Researcher: A tyrosine on one of the target's helices sits among acidic, basic and nonpolar neighbours at the site this nanobody faces. The target is a DUF7344 domain-containing protein from Halorussus marinus.

Target sequence: MPEYALADERADDVSAAFELLSSARRRGVLYAADRGTETSVEALAERIATWLGDPDASTVALSLRHTHLPKLADAGVVEYDSERGTVELTDGVSDLEPYLASISDSDAGRTSGRRASELNA

Starting nanobody: EVQLVESGGGLVQPGGSLRLSCAASDYLYKFNIVGWYRQAPGKGREFVAAIIGDGSTEYADSVKGRFTISRDNSKNTVYLQMNSLRAEDTAVYYCAAARWTSRGYGYWGQGTQVTVSS

The two are predicted to dock like this:
């Protein structure tokens, strides 16, 4: 590739990362899913709905199937098997980690759970 | 699955210091809370300290002013700096973590022994 094309692609990659991470539901997928282990869309939706205080996990699941998982899959960050309804993070998440580490500070205020001292195994 | 490994325990004199480390096998961004519990012989497990995703911290009253929790996201590691150690701090110290999307601590280390004795 020409040198200037590589520089342009890097600027576009930063913009693409911020666009991917602009949705709390897409961030929720990245918080709840794993590499090397499949997770169902239904389990993700319940976890995300609980995190965001949304009483309707089925509406979250619909948005994951039709909007968020396809977008994450197109970006190479997840493998989404729409027939089986399963999701797995890919190694592509490593490109997003620095952004996720920074954004998670802002997401901490969304947790309405108990104090850390009140959580027990 | 994510594993937590504690290190840094040992034998120390009263008034001494130790730093415990908790290394995670995956990125810390996944955890809303990473914290420390301890268990002395014959007692239940008790909360020591935690760091939340926004960097804010919580401490048990018995350790406030003496212990400091911190994290280094680039090393996937959380630290517990323990100063002014006392005999009653003797315990096995466990690292524990909770995901953003869970209600409790789903991940626990195997523990590291801290012994404060002259």

Modeller: Every structure and outcome here is computed, with no experiment behind it. Numbering runs sequentially along each chain, without an antibody scheme. Each candidate is compared with the baseline, the best design so far.

Researcher: Binder D26 in CDR1 forms a salt bridge with target R35. R99 in CDR3 forms one with target D34 and hydrogen-bonds to the backbone of Y31, that tyrosine, and A32. Any benefit from D to Q at position 26 with R to M at 99?

Modeller: None, the pair is a large predicted liability. The candidate has no reliable bound arrangement. Losing both charge pairs may explain that, but their shares can't be separated.

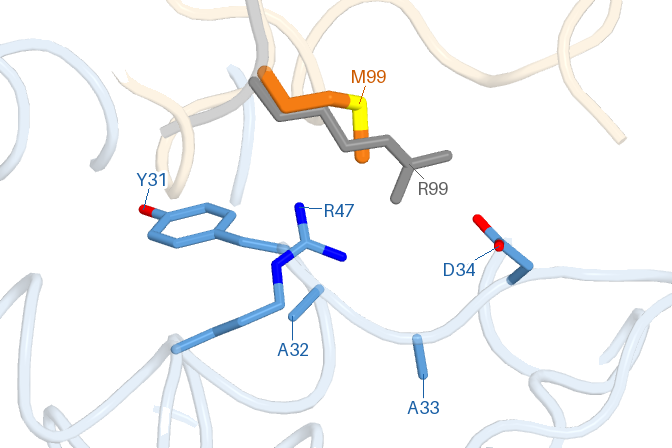
R to M at position 99 near target Y31, A32 and D34, with the old side chain gray, the new one orange and target residues blue. Throughout, dashed lines are the polar contacts of just the one model drawn; the discussion ignores those that don't recur across predictions.

Researcher: Binder T101 in CDR3 rests against target A32 and R47. Does T to W at position 101 make a better binder?

Modeller: Yes, it is predicted to be better. W101 keeps those contacts and reaches T50, while binder W100 gains target W51. The broad ring probably covers surface that threonine leaves open. This becomes the baseline.

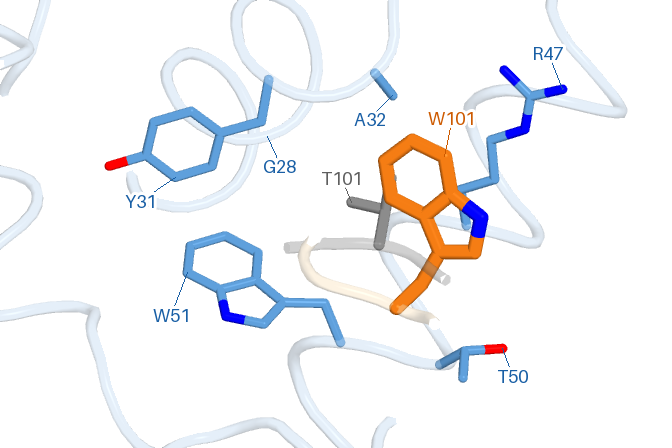
T to W at position 101, with target A32, R47, T50 and W51.

Researcher: Binder W100 lies against target Y31, W51, S104, D107 and A108, and W101 against A32, R47 and T50. Evaluate W to D at both positions.

Modeller: Predicted affinity falls sharply, and no dependable complex emerges. Small charged side chains presumably cannot replace the rings' packing.

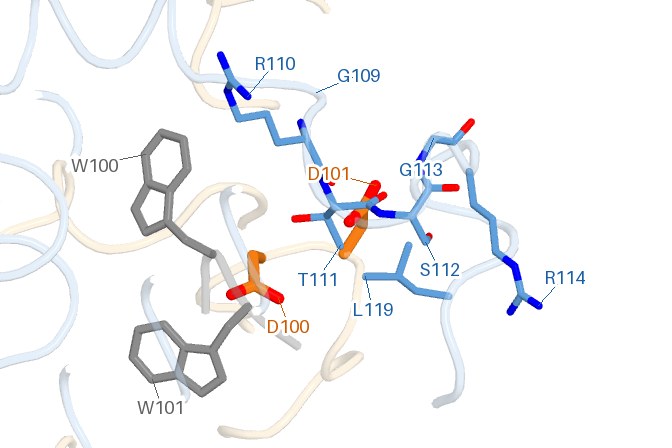
W to D at positions 100 and 101, laid onto the earlier design's pose, with target G109 to R114 and L119.

Researcher: Is W to S at position 100 alone, replacing the ring against target Y31 and W51, a weaker or stronger partner?

Modeller: Much weaker, the model suggests. Serine only grazes target A108. This isolates position 100, which appears to need a large side chain spanning the target's helices.

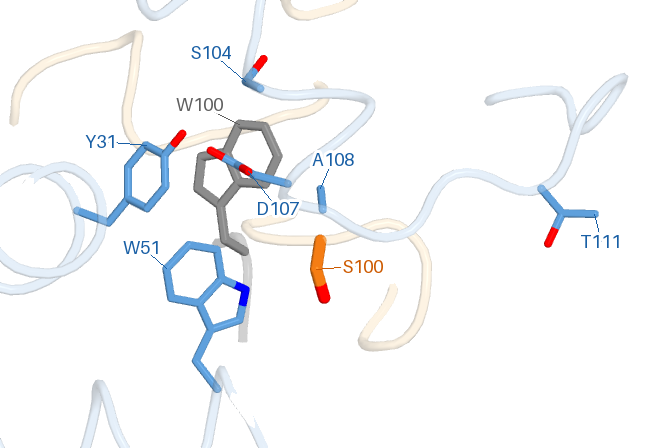
W to S at position 100, with target Y31, W51, S104, D107 and A108.

Researcher: Binder Y105 in CDR3 contacts target L119, hydrogen-bonds to the A116 backbone and pairs backbone to backbone with N120. Is binding enhanced by Y to G at position 105?

Modeller: No, predicted binding is greatly diminished, with no trustworthy placement on the target. Glycine removes the ring and probably loosens the backbone that holds the target's tail.

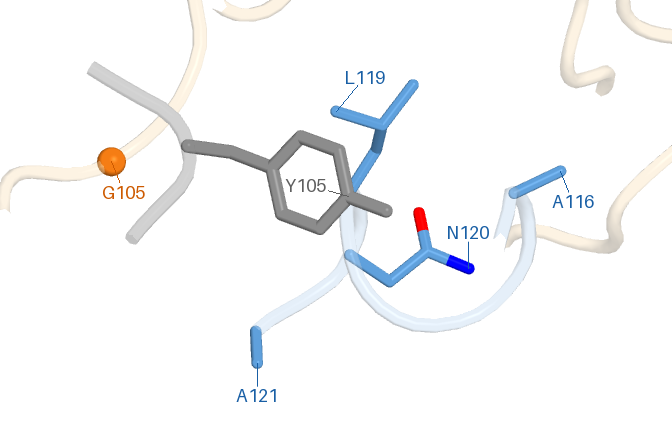
Y to G at position 105, with target A116, L119, N120 and A121.

Researcher: In CDR2, binder D54 sits against target D105 and A108, while S56 has no lasting contact. Any benefit from D to S at position 54 with S to H at 56?

Modeller: Yes, a predicted benefit, and both enter the baseline. S54 hydrogen-bonds to the target's A101 backbone, and H56 brushes D105. Binder G55 gains a backbone hydrogen bond to D105, though R71 loses its salt bridge there. Removing an acid from beside an acid plausibly helps, but neither mutation is isolated.

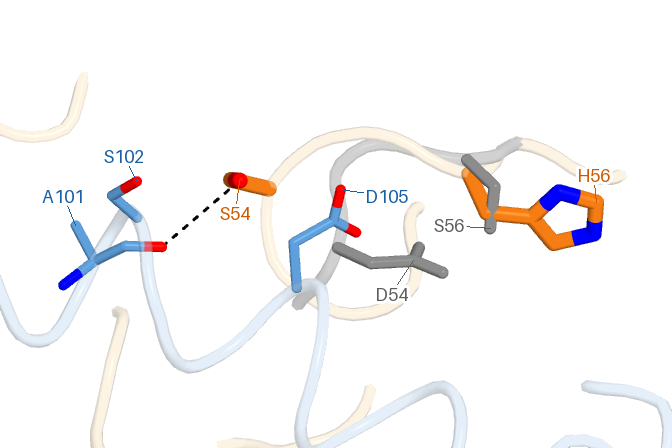
D to S at position 54 and S to H at 56, with the old binder laid onto the new pose near target A101, S102 and D105.

Researcher: Binder I33 in CDR1 touches target A116 and L119, and S54 bonds to the A101 backbone. Does I to Y at position 33 with S to G at 54 make a better binder?

Modeller: Yes, the prediction is better, so both carry forward. Y33 keeps the packing and adds a hydrogen bond to the target's R114 backbone. G54 bonds through its backbone to target S104, while binder D26 loses its bridge to R35. Tyrosine's reach and glycine's compactness could each contribute.

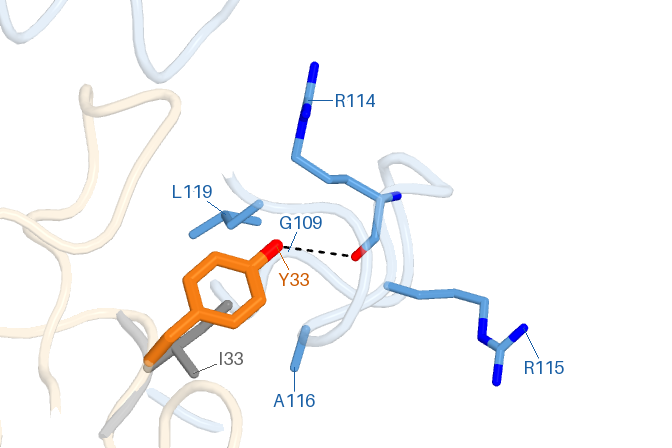
I to Y at position 33, with target R114, A116 and L119.

Researcher: Binder Y29 in CDR1 nestles among target L30, Y31, E97 and L100 and hydrogen-bonds to the L30 backbone. H56 now touches and hydrogen-bonds to target D105. Evaluate Y to T at position 29 with H to N at 56.

Modeller: Computed affinity decreases. T29 hydrogen-bonds to E97 and touches L100 and A101, but misses L30 and Y31. N56 holds no consistent contact. Either shorter side chain could be responsible.

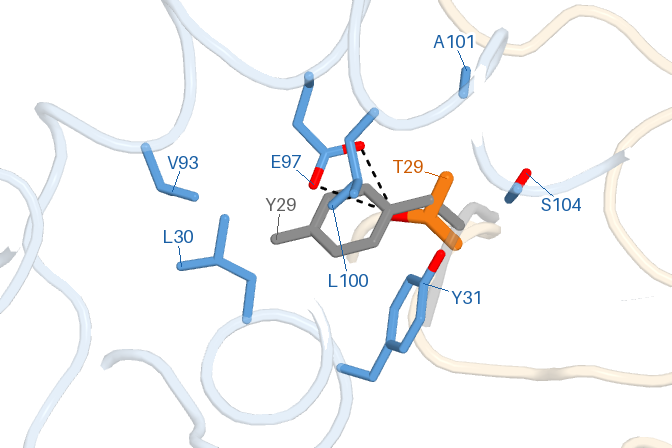
Y to T at position 29, with target L30, Y31, E97, L100 and A101.

Researcher: Binder D26 now lies near target D34, a like charge, and Y105 still holds A116, L119 and N120. Is D to N at position 26 with Y to D at 105 weaker or stronger?

Modeller: Far weaker, by prediction. N26 gains a hydrogen bond to D34, but binder D105 scarcely reaches L119, and other contacts with the tail disappear. Given the glycine result, losing Y105 is the likelier cause.

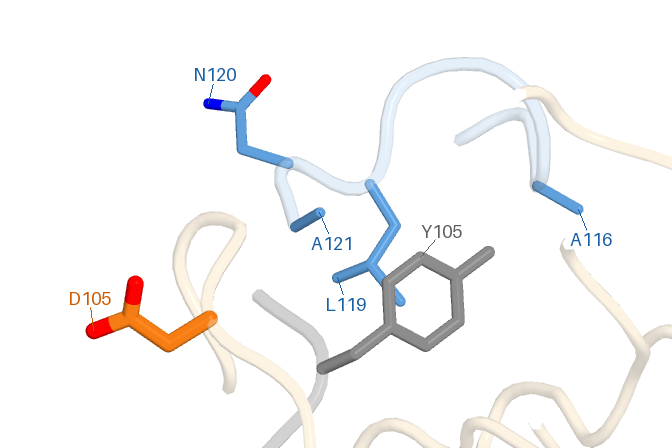
Y to D at position 105, with target A116, L119 and N120.

Researcher: Binder Y33 contacts target A116 and L119 and bonds to the R114 backbone. Is binding enhanced by Y to D at position 33?

Modeller: No, modelled binding is diminished. D33 forms a salt bridge with R114 but gives up the packing, and binder R103 and Y105 lose hydrogen bonds to the tail. The charge pair apparently cannot make up for that.

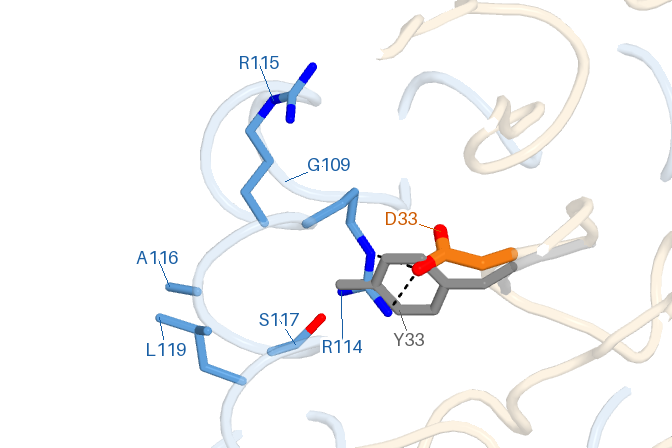
Y to D at position 33, with target R114, A116 and L119.

Researcher: Binder G54 bonds to target S104, and W101 covers A32, R47 and T50. Any benefit from G to F at position 54 with W to T at 101?

Modeller: None, it's a large predicted liability, with no convincing complex. Threonine undoes an earlier gain, but the starting design finds a pose with it, so crowding by phenylalanine may add to the damage.

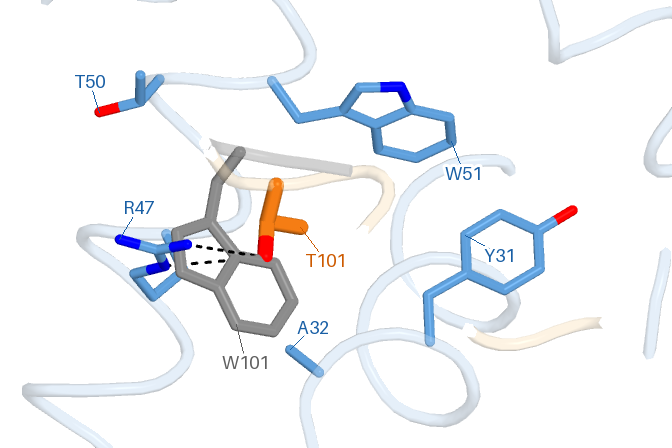
W to T at position 101, with target A32, R47 and T50.

Researcher: Binder D26 remains close to target D34. Does D to K at position 26 make a better binder?

Modeller: No, it is predicted to be far poorer. K26 finds no stable partner, binder Y27 loses target S94, and binder F47 and I52 lose A116. The local contacts don't explain so large a drop.

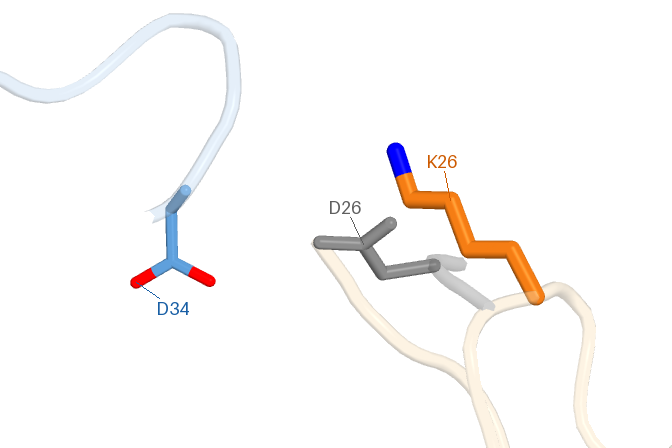
D to K at position 26, with target D34.

Researcher: Binder G53 in CDR2 skims target S104, D105 and A108, while Y105 holds A116, L119 and N120. Evaluate G to S at position 53 with Y to L at 105.

Modeller: Expected affinity drops steeply. S53 skims the same residues, but L105 hardly touches L119 and lacks the hydrogen bonds. Binder E58 also loses its salt bridge with target R115. Nonpolar bulk alone seems insufficient at 105, though serine may contribute.

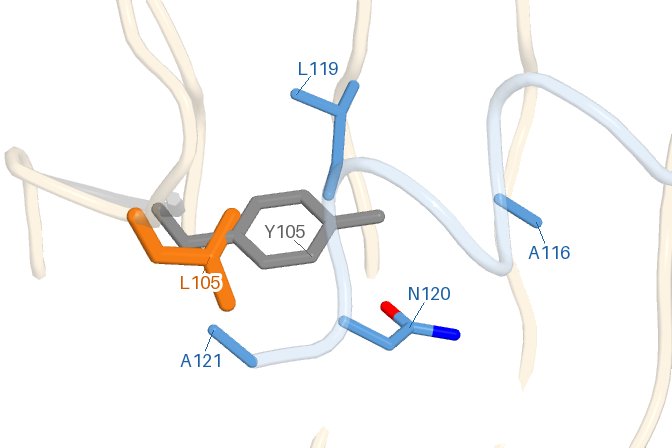
Y to L at position 105, with target A116, L119 and N120.

Researcher: Binder Y27 in CDR1 lies on target S94 and E97, and R99 bonds to the Y31 backbone and pairs with D34. Is Y to K at position 27 with R to F at 99 weaker or stronger?

Modeller: Much weaker in the model. K27 makes only glancing contact with E97 despite the opposite charge, and F99 has no persistent partner. Both candidates lacking R99 fare badly, which suggests it matters, though each carries another mutation.

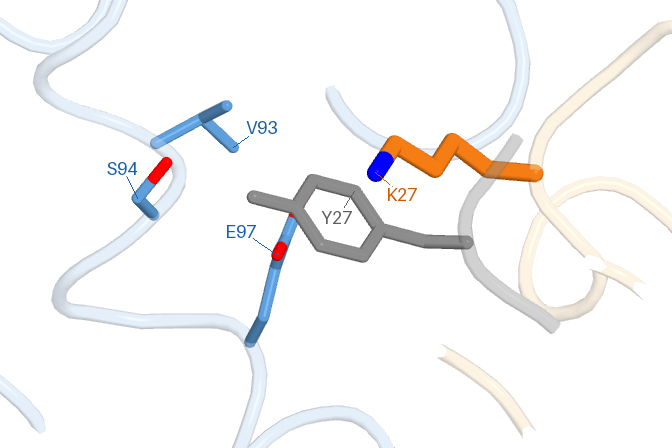
Y to K at position 27, with target V93, S94 and E97.

Researcher: Binder Y27 contacts target S94 and E97, and I52 in CDR2 touches A116. Is binding enhanced by Y to F at position 27 with I to L at 52?

Modeller: No, predicted binding is diminished. F27 keeps its contacts and adds target R35, whereas L52 nearly loses A116. Leucine's different branching may fit less well, but the missing hydroxyl could also matter.

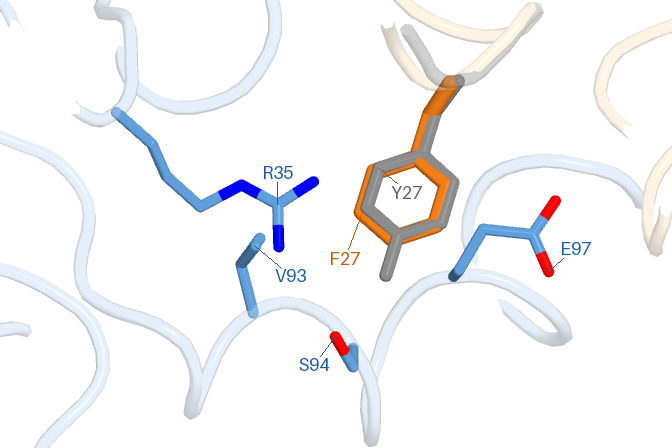
Y to F at position 27, with target R35, S94 and E97.

Researcher: Binder Y29 sits among target L30, Y31, E97 and L100, and I52 against A116. Any benefit from Y to N at position 29 with I to L at 52?

Modeller: None, the predicted loss is large, and the binder has no reliable placement. The previous candidate also carries L52 and suffers less, which points toward losing the Y29 ring without proving it.

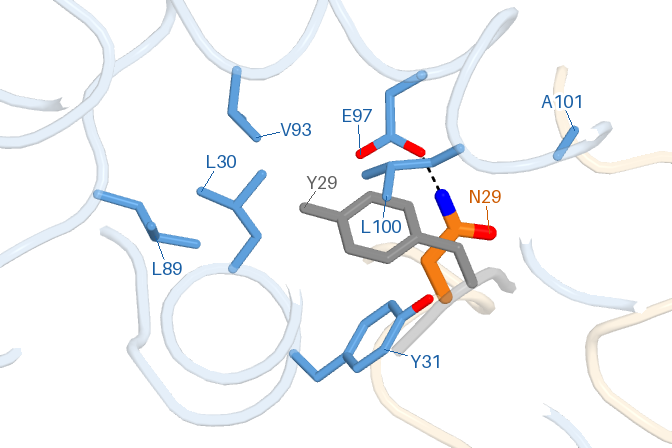
Y to N at position 29, with target L30, Y31, E97 and L100.

Researcher: Binder Y33 touches target A116 and L119 and bonds to the R114 backbone. R103 in CDR3 pairs its backbone with that of N120. Does Y to H at position 33 with R to N at 103 make a better binder?

Modeller: No, they're predicted to be on par, so the baseline stays. H33 keeps the packing without the R114 bond, while N103 retains the N120 pairing and gains a backbone hydrogen bond involving R114. The mutations may be tolerated individually or offset each other.

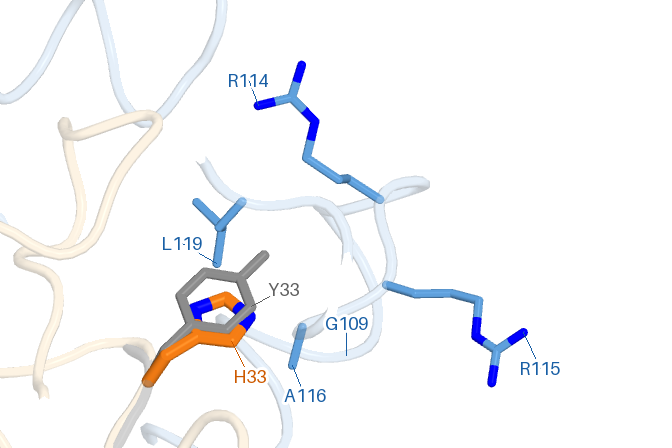
Y to H at position 33, with target R114, A116 and L119.

Researcher: Which design comes out best, and what does this target want?

Modeller: The best carries I to Y at position 33, D to G at 54, S to H at 56 and T to W at 101. It is predicted to bind far better than the start, with a confidently modelled interface.

Final nanobody: EVQLVESGGGLVQPGGSLRLSCAASDYLYKFNYVGWYRQAPGKGREFVAAIIGGGHTEYADSVKGRFTISRDNSKNTVYLQMNSLRAEDTAVYYCAAARWWSRGYGYWGQGTQVTVSS

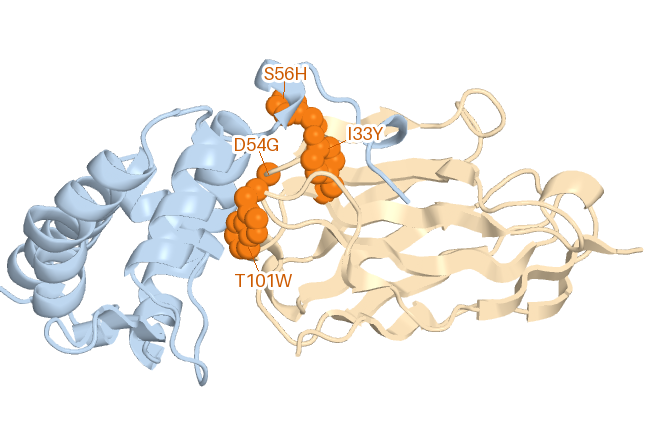
The whole final complex, with the target pale blue, the binder pale orange and side chains that differ from the start as orange spheres.

Modeller: The predictions favor large aromatics against the target's helices: binder W100 by Y31 and W51, W101 over A32, R47 and T50, and probably Y29 by L30 and L100. Along the target's tail, they favor tyrosine at binder position 105 and a side chain at 33 that packs against A116 and L119, such as tyrosine or perhaps histidine.

Less certainly, since these mutations come in pairs, they favor keeping binder Y27 and I52, R99 opposite target D34, a small uncharged residue at 54 and histidine at 56 beside target D105. They disfavor shrinking the aromatics, trading packing for a salt bridge at 33, and placing lysine at 26 merely because an acid is nearby.